Engineer: What surface does the binder cover on this target, a BLUF domain-containing protein from Acinetobacter shaoyimingii? Here are the sequences.

Target: MLYQFCYCSTASTKPPEIFDDLRSILTEAYHFNHYHEISGVLYYADGYFFQCVEGEKQHLDQLVEKLKKDQRHKDLKFYGFKIIAERNFAAWKMKYVARHSEIKTYLSDLGFDSFNLNDLDDDAIDILLDILIKADDQPLKSPD

Starting binder: MIKEKIYEALESAEPYLSKEEFESIKSNLDKIFKDGDKEALNQAFIQFPSLNERPELPDENVDKISKAINYLLYLLQ

Predicted starting complex, target first:
Amino acid sequence: MLYQFCYCSTASTKPPEIFDDLRSILTEAYHFNHYHEISGVLYYADGYFFQCVEGEKQHLDQLVEKLKKDQRHKDLKFYGFKIIAERNFAAWKMKYVARHSEIKTYLSDLGFDSFNLNDLDDDAIDILLDILIKADDQPLKSPD
Amino acid sequence: MIKEKIYEALESAEPYLSKEEFESIKSNLDKIFKDGDKEALNQAFIQFPSLNERPELPDENVDKISKAINYLLYLLQ
Repeated sequence: MLYQFCYCSTASTKPPEIFDDLRSILTEAYHFNHYHEISGVLYYADGYFFQCVEGEKQHLDQLVEKLKKDQRHKDLKFYGFKIIAERNFAAWKMKYVARHSEIKTYLSDLGFDSFNLNDLDDDAIDILLDILIKADDQPLKSPD
Repeated sequence: MIKEKIYEALESAEPYLSKEEFESIKSNLDKIFKDGDKEALNQAFIQFPSLNERPELPDENVDKISKAINYLLYLLQ
């Protein structure tokens, strides 16, 4: 049975130190997710993280425990588990998304400040997730 | 190709970088694709996301750099 969970958090460090944290987070997440057959997305902008991950419940439970102990972020807000029929990020062990106009425009049109994701409710997170699913083309794109 | 897309992202951002920054990132990419240099890959994972947080960088460049970061993550496979 395939599960999904999302969370928001605040980065513990600021630029330039945050970029070394981000490097280690991305590389560790890639390896952990590869080993446990997890797929997902990590969004980082202006000191805030959003992550959505997909996989088997037991492996996602392990990830949740690691996230709670991770000192590279704080103020964690978990949006719970959902059962999903198919992966949204199947091609990605960890899809990285940064600040860009499409995300900012969509959040602004909905009345949200894109700089503080921790204030978003469940409905807003679903919308953000939909943007993140659609924001990227294929990971191994072939030109026409 | 993935390699060409990563270099294109860097080259498109050149007007917004100092010569030293551009050459540093390019040198790391050259090492990654020539020798599979893991330390250069680690440095690229620091350098590319840091470009995306610069307020002077246009959104179209942020998009290209984000795609380059995702391509670099595929190189870990």

Analyst: It covers a helix, neighboring strands and nearby loops. The binder's third helix lies against target F19, L22 and R23, while its fourth reaches target W92, Y96 and L140. All structures here are models, so every effect on binding is a prediction.

Engineer: Taking that binder as the baseline, what happens with the substitutions F45L, N52R and Y74W?

Analyst: Predicted affinity is much lower. In the baseline, these positions touch target R23 and T27, A98, and L140, respectively. The variant has no reliable placement, so the cause is unclear, and the baseline stays.

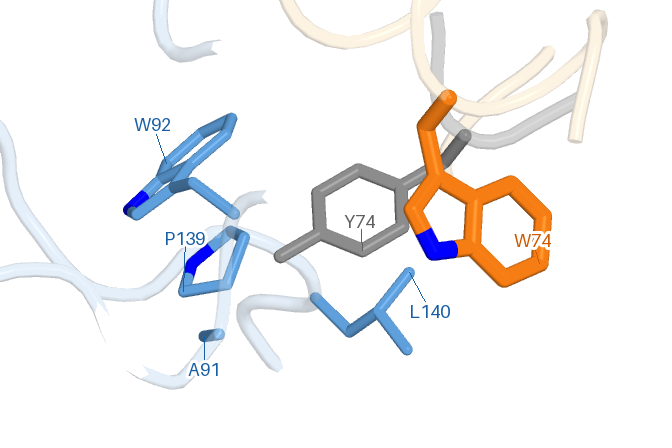
Y74W, overlaid on the earlier pose near target W92 and L140, with the old side chain gray, the new one orange and target residues blue. In every panel, a dashed line is a polar contact in that particular model; the discussion ignores those that don't recur across predictions.

Engineer: What about P49L, S50A and S66N?

Analyst: Predicted affinity is much higher, making this the baseline. Binder P49 touched only target L22, whereas leucine also reaches F19, R23 and Y96. Binder N66 hydrogen-bonds to the backbone of target Y96 and A98, which serine only grazed, and binder A50 stays against target F19. Fuller packing and new hydrogen bonds plausibly share the credit.

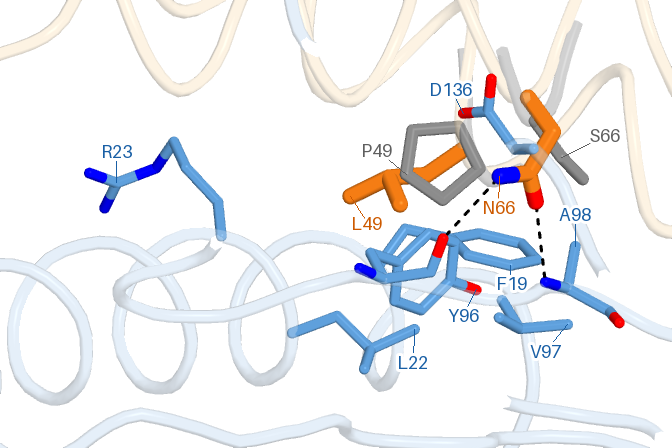
P49L and S66N beside target F19, L22, R23, Y96 and A98.

Engineer: How do A50V, E53Y and N70E fare?

Analyst: They give much lower predicted affinity and are dropped. Binder V50 still meets target F19, and binder Y53 adds contact with target P15 and R99. However, binder E70 loses asparagine's hydrogen bonds to target D136 and the Y96 backbone. It also brings negative charge near D136, a likely source of repulsion.

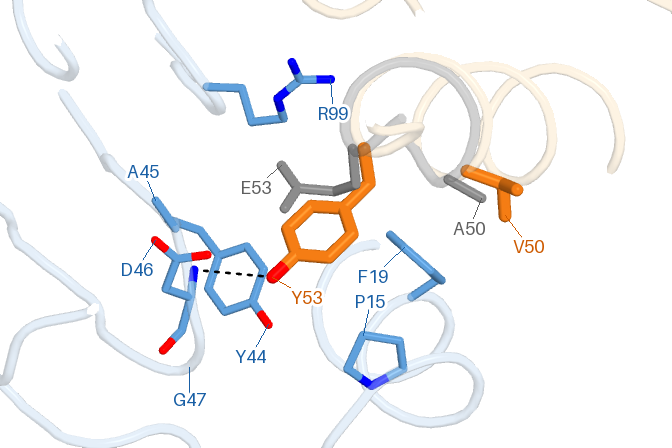
E53Y and A50V near target P15, F19, Y44 and R99.

Engineer: And F45W with K67D?

Analyst: Predicted affinity falls far lower, with no dependable pose, so neither stays. Tryptophan may crowd the space binder F45 occupies against target R23 and L26. Aspartate at binder 67 could repel target D136, which the lysine touched.

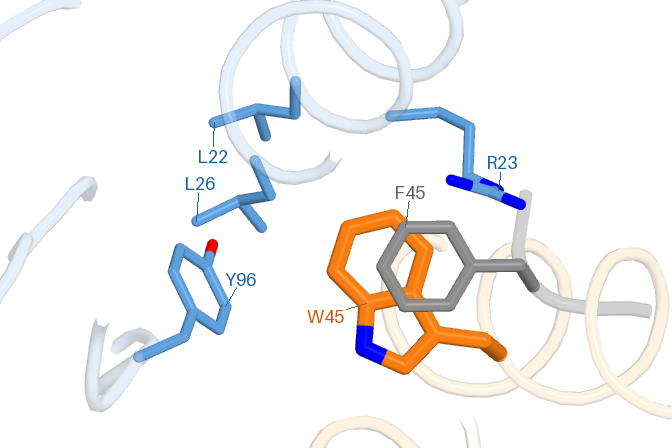
F45W beside target L22, R23, L26 and Y96.

Engineer: What comes of N42R, R54M and V62W?

Analyst: Predicted affinity is lower, and the baseline holds. Binder W62 gains contact with target R99, H100 and K104. Binder R42 forms a salt bridge with target D20, but sits near the similarly positive R23, to which asparagine hydrogen-bonded. Binder 54 also loses its backbone hydrogen bond to target R99. These costs may outweigh the gains.

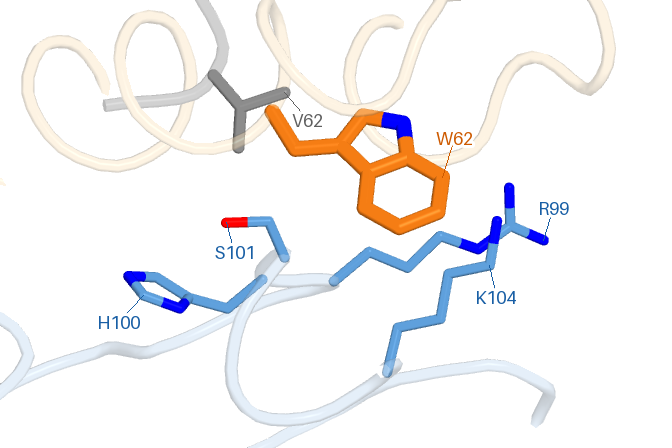
V62W near target R99, H100, S101 and K104.

Engineer: Suppose the round brings I2M, I46T and K67R?

Analyst: Predicted affinity is essentially unchanged, so none is adopted. Binder 2 stays off the interface, and binder R67 adds a salt bridge to target D136. Binder T46 keeps touching target F19 but trades packing against D20 and R23 for a hydrogen bond to R23, while binder N42 loses its own. The changes may cancel.

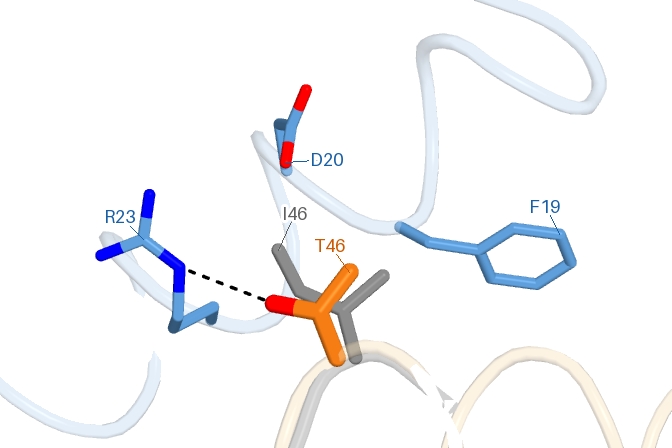
I46T beside target F19, D20 and R23.

Engineer: What if K67R comes with D63S?

Analyst: This pair has higher predicted affinity and becomes the baseline. The contacts explain little: binder 63 has no lasting partner before or after, and binder R67 only brushes target D136 and Q138. Removing a negative charge near the acidic D136 might help.

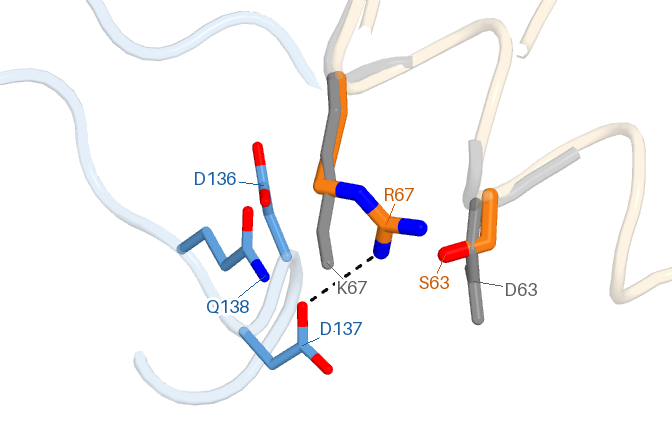
K67R and D63S near target D136, D137 and Q138.

Engineer: Where do N70K and Y71D lead?

Analyst: To much lower predicted affinity, so both are discarded. Binder K70 keeps contact with target W92 but loses Y96, including the backbone hydrogen bond. Binder N66 loses its bonds to the target backbone too, and binder D71 abandons target L140. A short amide probably suits that backbone better than lysine, and a carboxylate is a poor partner for leucine.

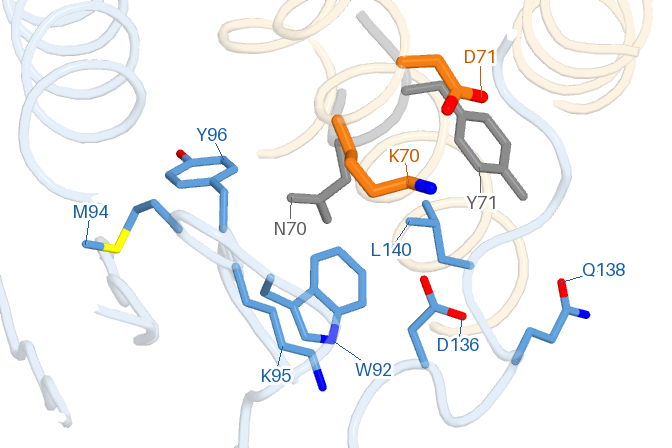
N70K and Y71D near target W92, Y96, D136 and L140.

Engineer: How about L49Y, D59L and L73N?

Analyst: Predicted affinity is far lower, and the binder has no trustworthy position, so the baseline remains. Tyrosine may be too large for binder L49's site. Leucine at binder 59 cannot make aspartate's hydrogen bond to target S101, and asparagine at binder 73 offers little nonpolar surface to target L26, T27 and Y30.

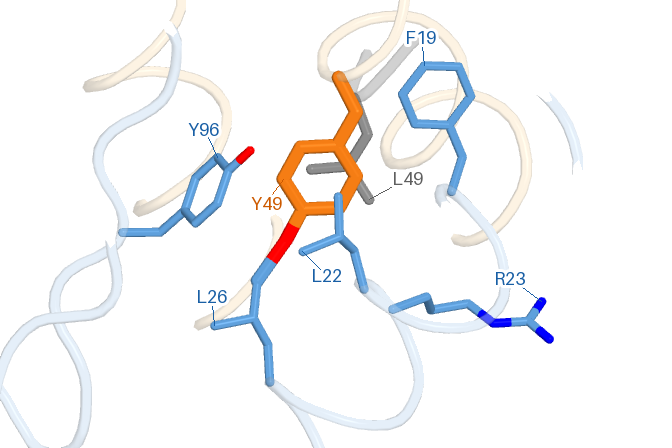
L49Y among target F19, L22, R23, L26 and Y96.

Engineer: What do F45Y, N52D and D59H do?

Analyst: They leave predicted affinity much lower and are set aside. Binder Y45 retains target R23 but loses L26, perhaps because its hydroxyl suits that nonpolar neighbor poorly. Binder H59 touches target S101 without the hydrogen bond. Binder D52 keeps asparagine's contacts, though binder L57 loses a backbone bond to target R99.

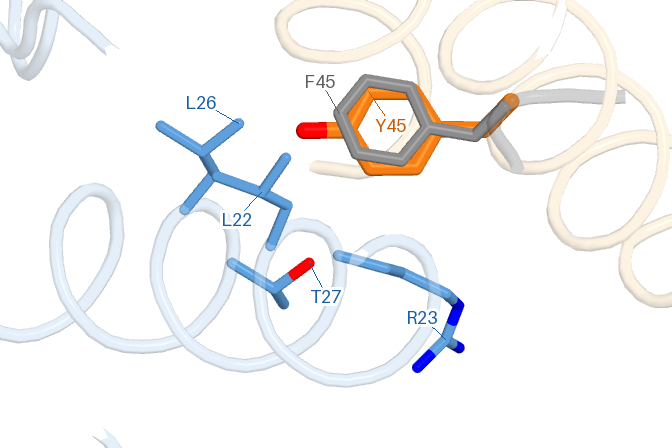
F45Y beside target L22, R23, L26 and T27.

Engineer: And the combination of F45E, R54H and L73M?

Analyst: Much lower predicted affinity rules it out. Binder E45 gains a salt bridge to target R23 but leaves L26. Binder M73 keeps target L26 and loses T27 and Y30, while binder H54 preserves the backbone bond to target R99. The new charge pair apparently cannot offset thinner packing along the target helix.

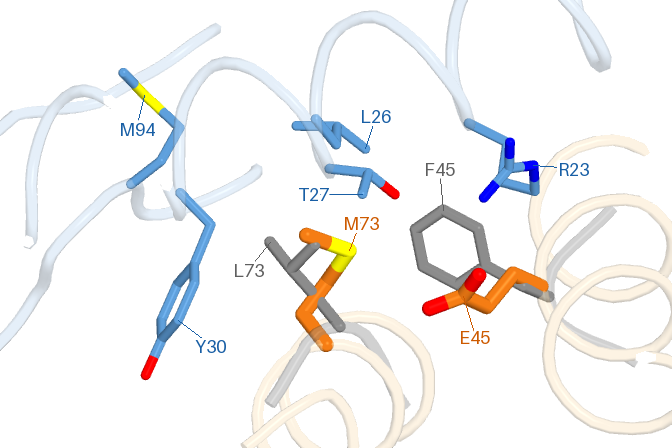
L73M and F45E near target R23, L26, T27 and Y30.

Engineer: What follows from N42D, F45Q and E53Q?

Analyst: Predicted affinity stays about level, as does the baseline. Binder D42 turns a hydrogen bond with target R23 into a salt bridge, and binder Q53 still meets target F19 and Y44. Binder Q45 loses target L26, so that loss can be tolerated, perhaps offset here by the salt bridge.

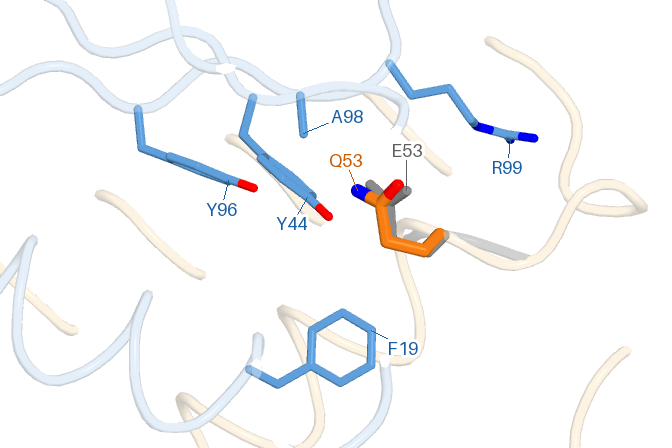
E53Q near target F19, Y44 and R99.

Engineer: How does a round with F45Y, L57M and N70M turn out?

Analyst: Predicted affinity drops much lower, without a credible pose, and nothing carries forward. Methionine at binder 70 cannot reproduce asparagine's hydrogen bond to the target Y96 backbone. Disturbing binder F45's packing or binder L57's backbone bond to target R99 could also contribute.

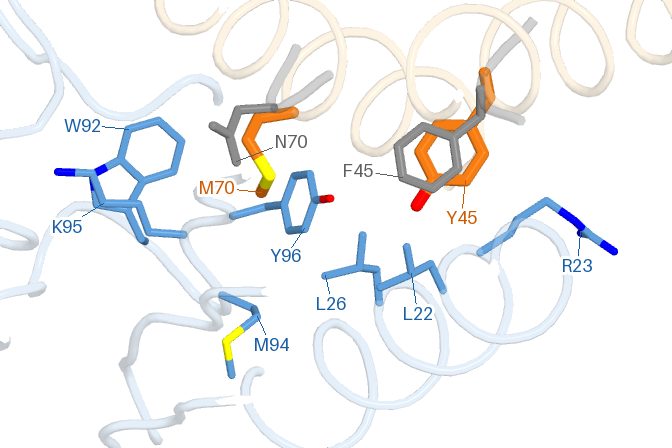
N70M and F45Y near target R23, L26, W92 and Y96.

Engineer: What about N42D with N52A and Y71L?

Analyst: Predicted affinity is higher, and all three enter the baseline. Binder D42 again pairs with target R23, and binder L71 keeps tyrosine's contact with target L140. Binder A52 gives up target A98 but retains its backbone bond to R99, which binder E53 now touches and hydrogen-bonds through that residue's backbone. The smaller alanine may let this region settle, though no substitution is isolated.

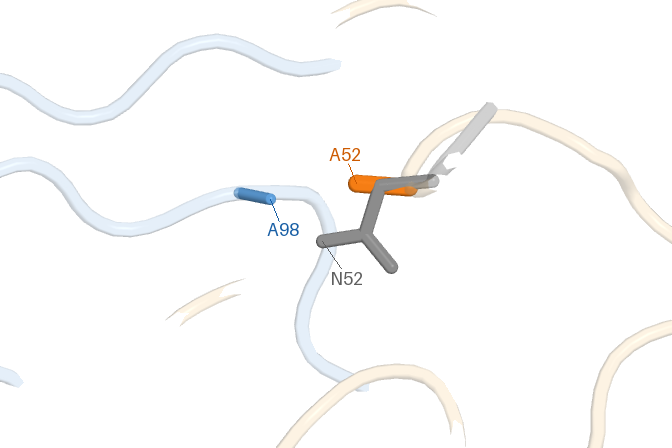
N52A beside target A98.

Engineer: What is the effect of E53L, L71Y and L73D?

Analyst: Predicted affinity ends up much lower, so the baseline stands. Binder L53 keeps target F19 and Y44 but loses R99, and binder Y71 still touches target L140. Binder D73 loses target T27 and Y30 and only skims L26 and M94. Putting a charge on that largely nonpolar patch is probably costly.

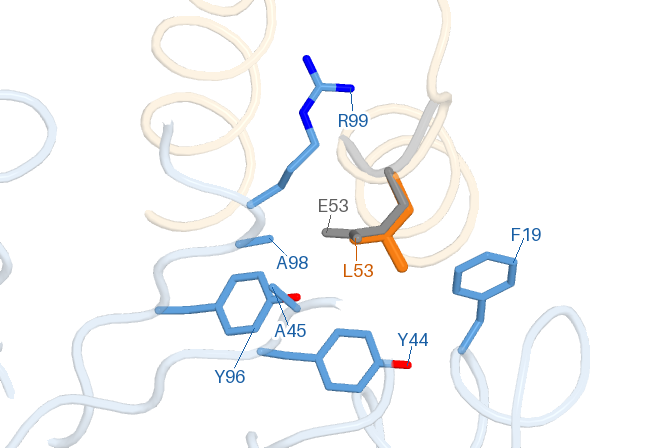
E53L near target F19, Y44 and R99.

Engineer: And L49A, A52R and S63E?

Analyst: These are rejected, with far lower predicted affinity and no settled pose. Alanine at binder 49 could leave a gap against target L22, R23 and Y96. Arginine at binder 52 adds bulk and positive charge near target R99, while glutamate at binder 63 restores negative charge near target D136. Any could matter.

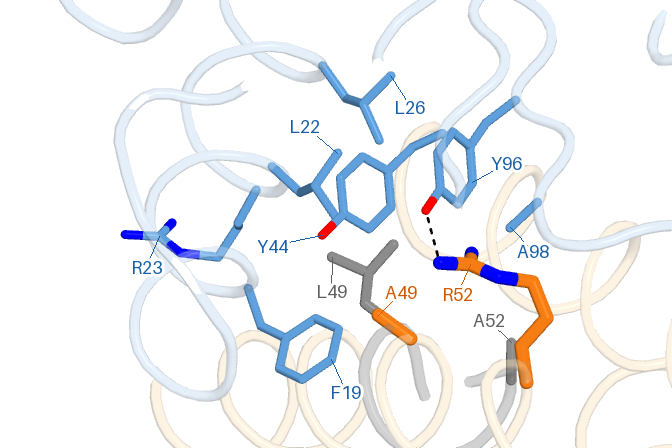
L49A and A52R near target L22, R23, Y96 and A98.

Engineer: What happens with D42E, L49W and A50V?

Analyst: Predicted affinity is much lower, the placement is uncertain, and the baseline is kept. Each side chain grows: binder 42 beside target R23, binder 49 beside target L22 and Y96, and binder 50 against target F19. Crowding is a reasonable guess.

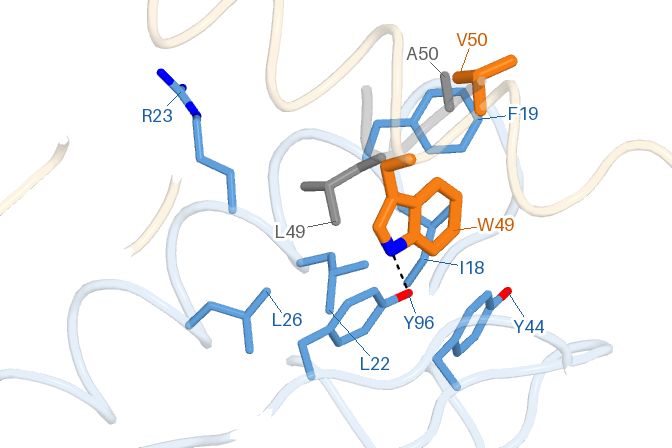
L49W and A50V near target F19, L22, R23 and Y96.

Engineer: How do E53N and S63P compare?

Analyst: There is no clear change in predicted affinity, so neither is retained. Binder N53 keeps target F19 and Y44 but loses R99, and binder P63 no longer grazes target D136. Binder D59 exchanges its hydrogen bond to target S101 for salt bridges with R99 and K104, which may compensate.

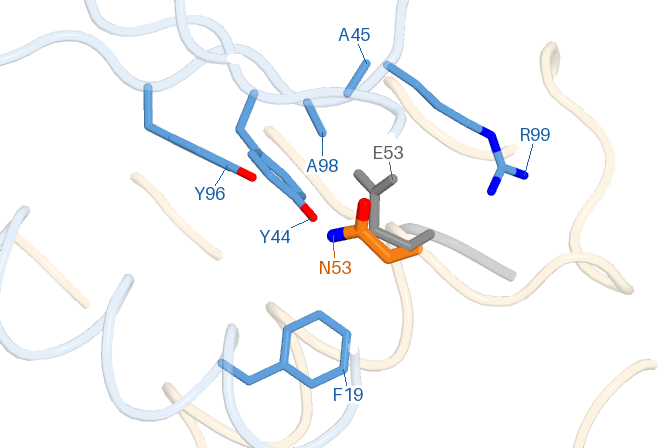
E53N near target F19, Y44 and R99.

Engineer: And E53N with D59A?

Analyst: That pairing has lower predicted affinity and is not adopted. Binder N53 again loses target R99, but binder A59 only brushes target S101 and cannot form salt bridges. Comparison with the previous round suggests the aspartate matters, although binder 63 differs too.

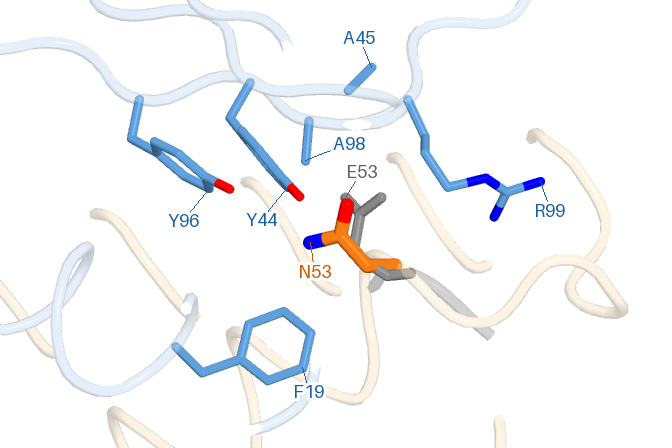
E53N beside target Y44, A98 and R99.

Engineer: Which design comes out best overall?

Analyst: The one carrying N42D, P49L, S50A, N52A, D63S, S66N, K67R and Y71L. Its predicted affinity is much higher than the starting binder's, and its interface is modeled with confidence.

Final binder: MIKEKIYEALESAEPYLSKEEFESIKSNLDKIFKDGDKEALDQAFIQFLALAERPELPDENVSKINRAINLLLYLLQ

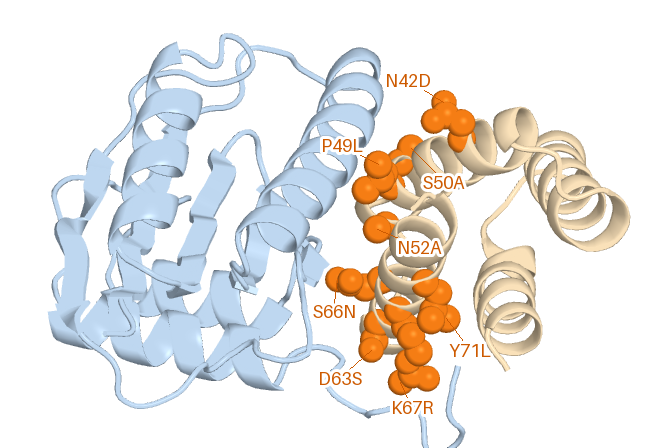
The final complex, with the target pale blue, the binder pale orange and side chains that differ from the start as orange spheres.

Engineer: So what does this target want from a binder?

Analyst: The predictions favor well-fitted nonpolar side chains along the target helix: binder L49 against target L22, R23 and nearby Y96, binder A50 against target F19, and binder L73 against target L26, T27 and Y30. Binder F45 suits target R23 and L26, though glutamine is tolerated in one combination. Binder 71 appears to need a hydrophobic side chain for target L140.

They also favor asparagines at binder 66 and 70, bonding to the target backbone at Y96 and A98, and a small binder 52 near target R99. Charges work best when matched: binder D42 with target R23, binder R67 with target D136, and binder D59 near target R99, S101 and K104. Binder 53 accepts glutamate or an amide.

They disfavor aromatics or alanine at binder 49, replacing binder N70 or L73, and acidic side chains facing target D136. Since the substitutions come in groups, each preference remains an inference.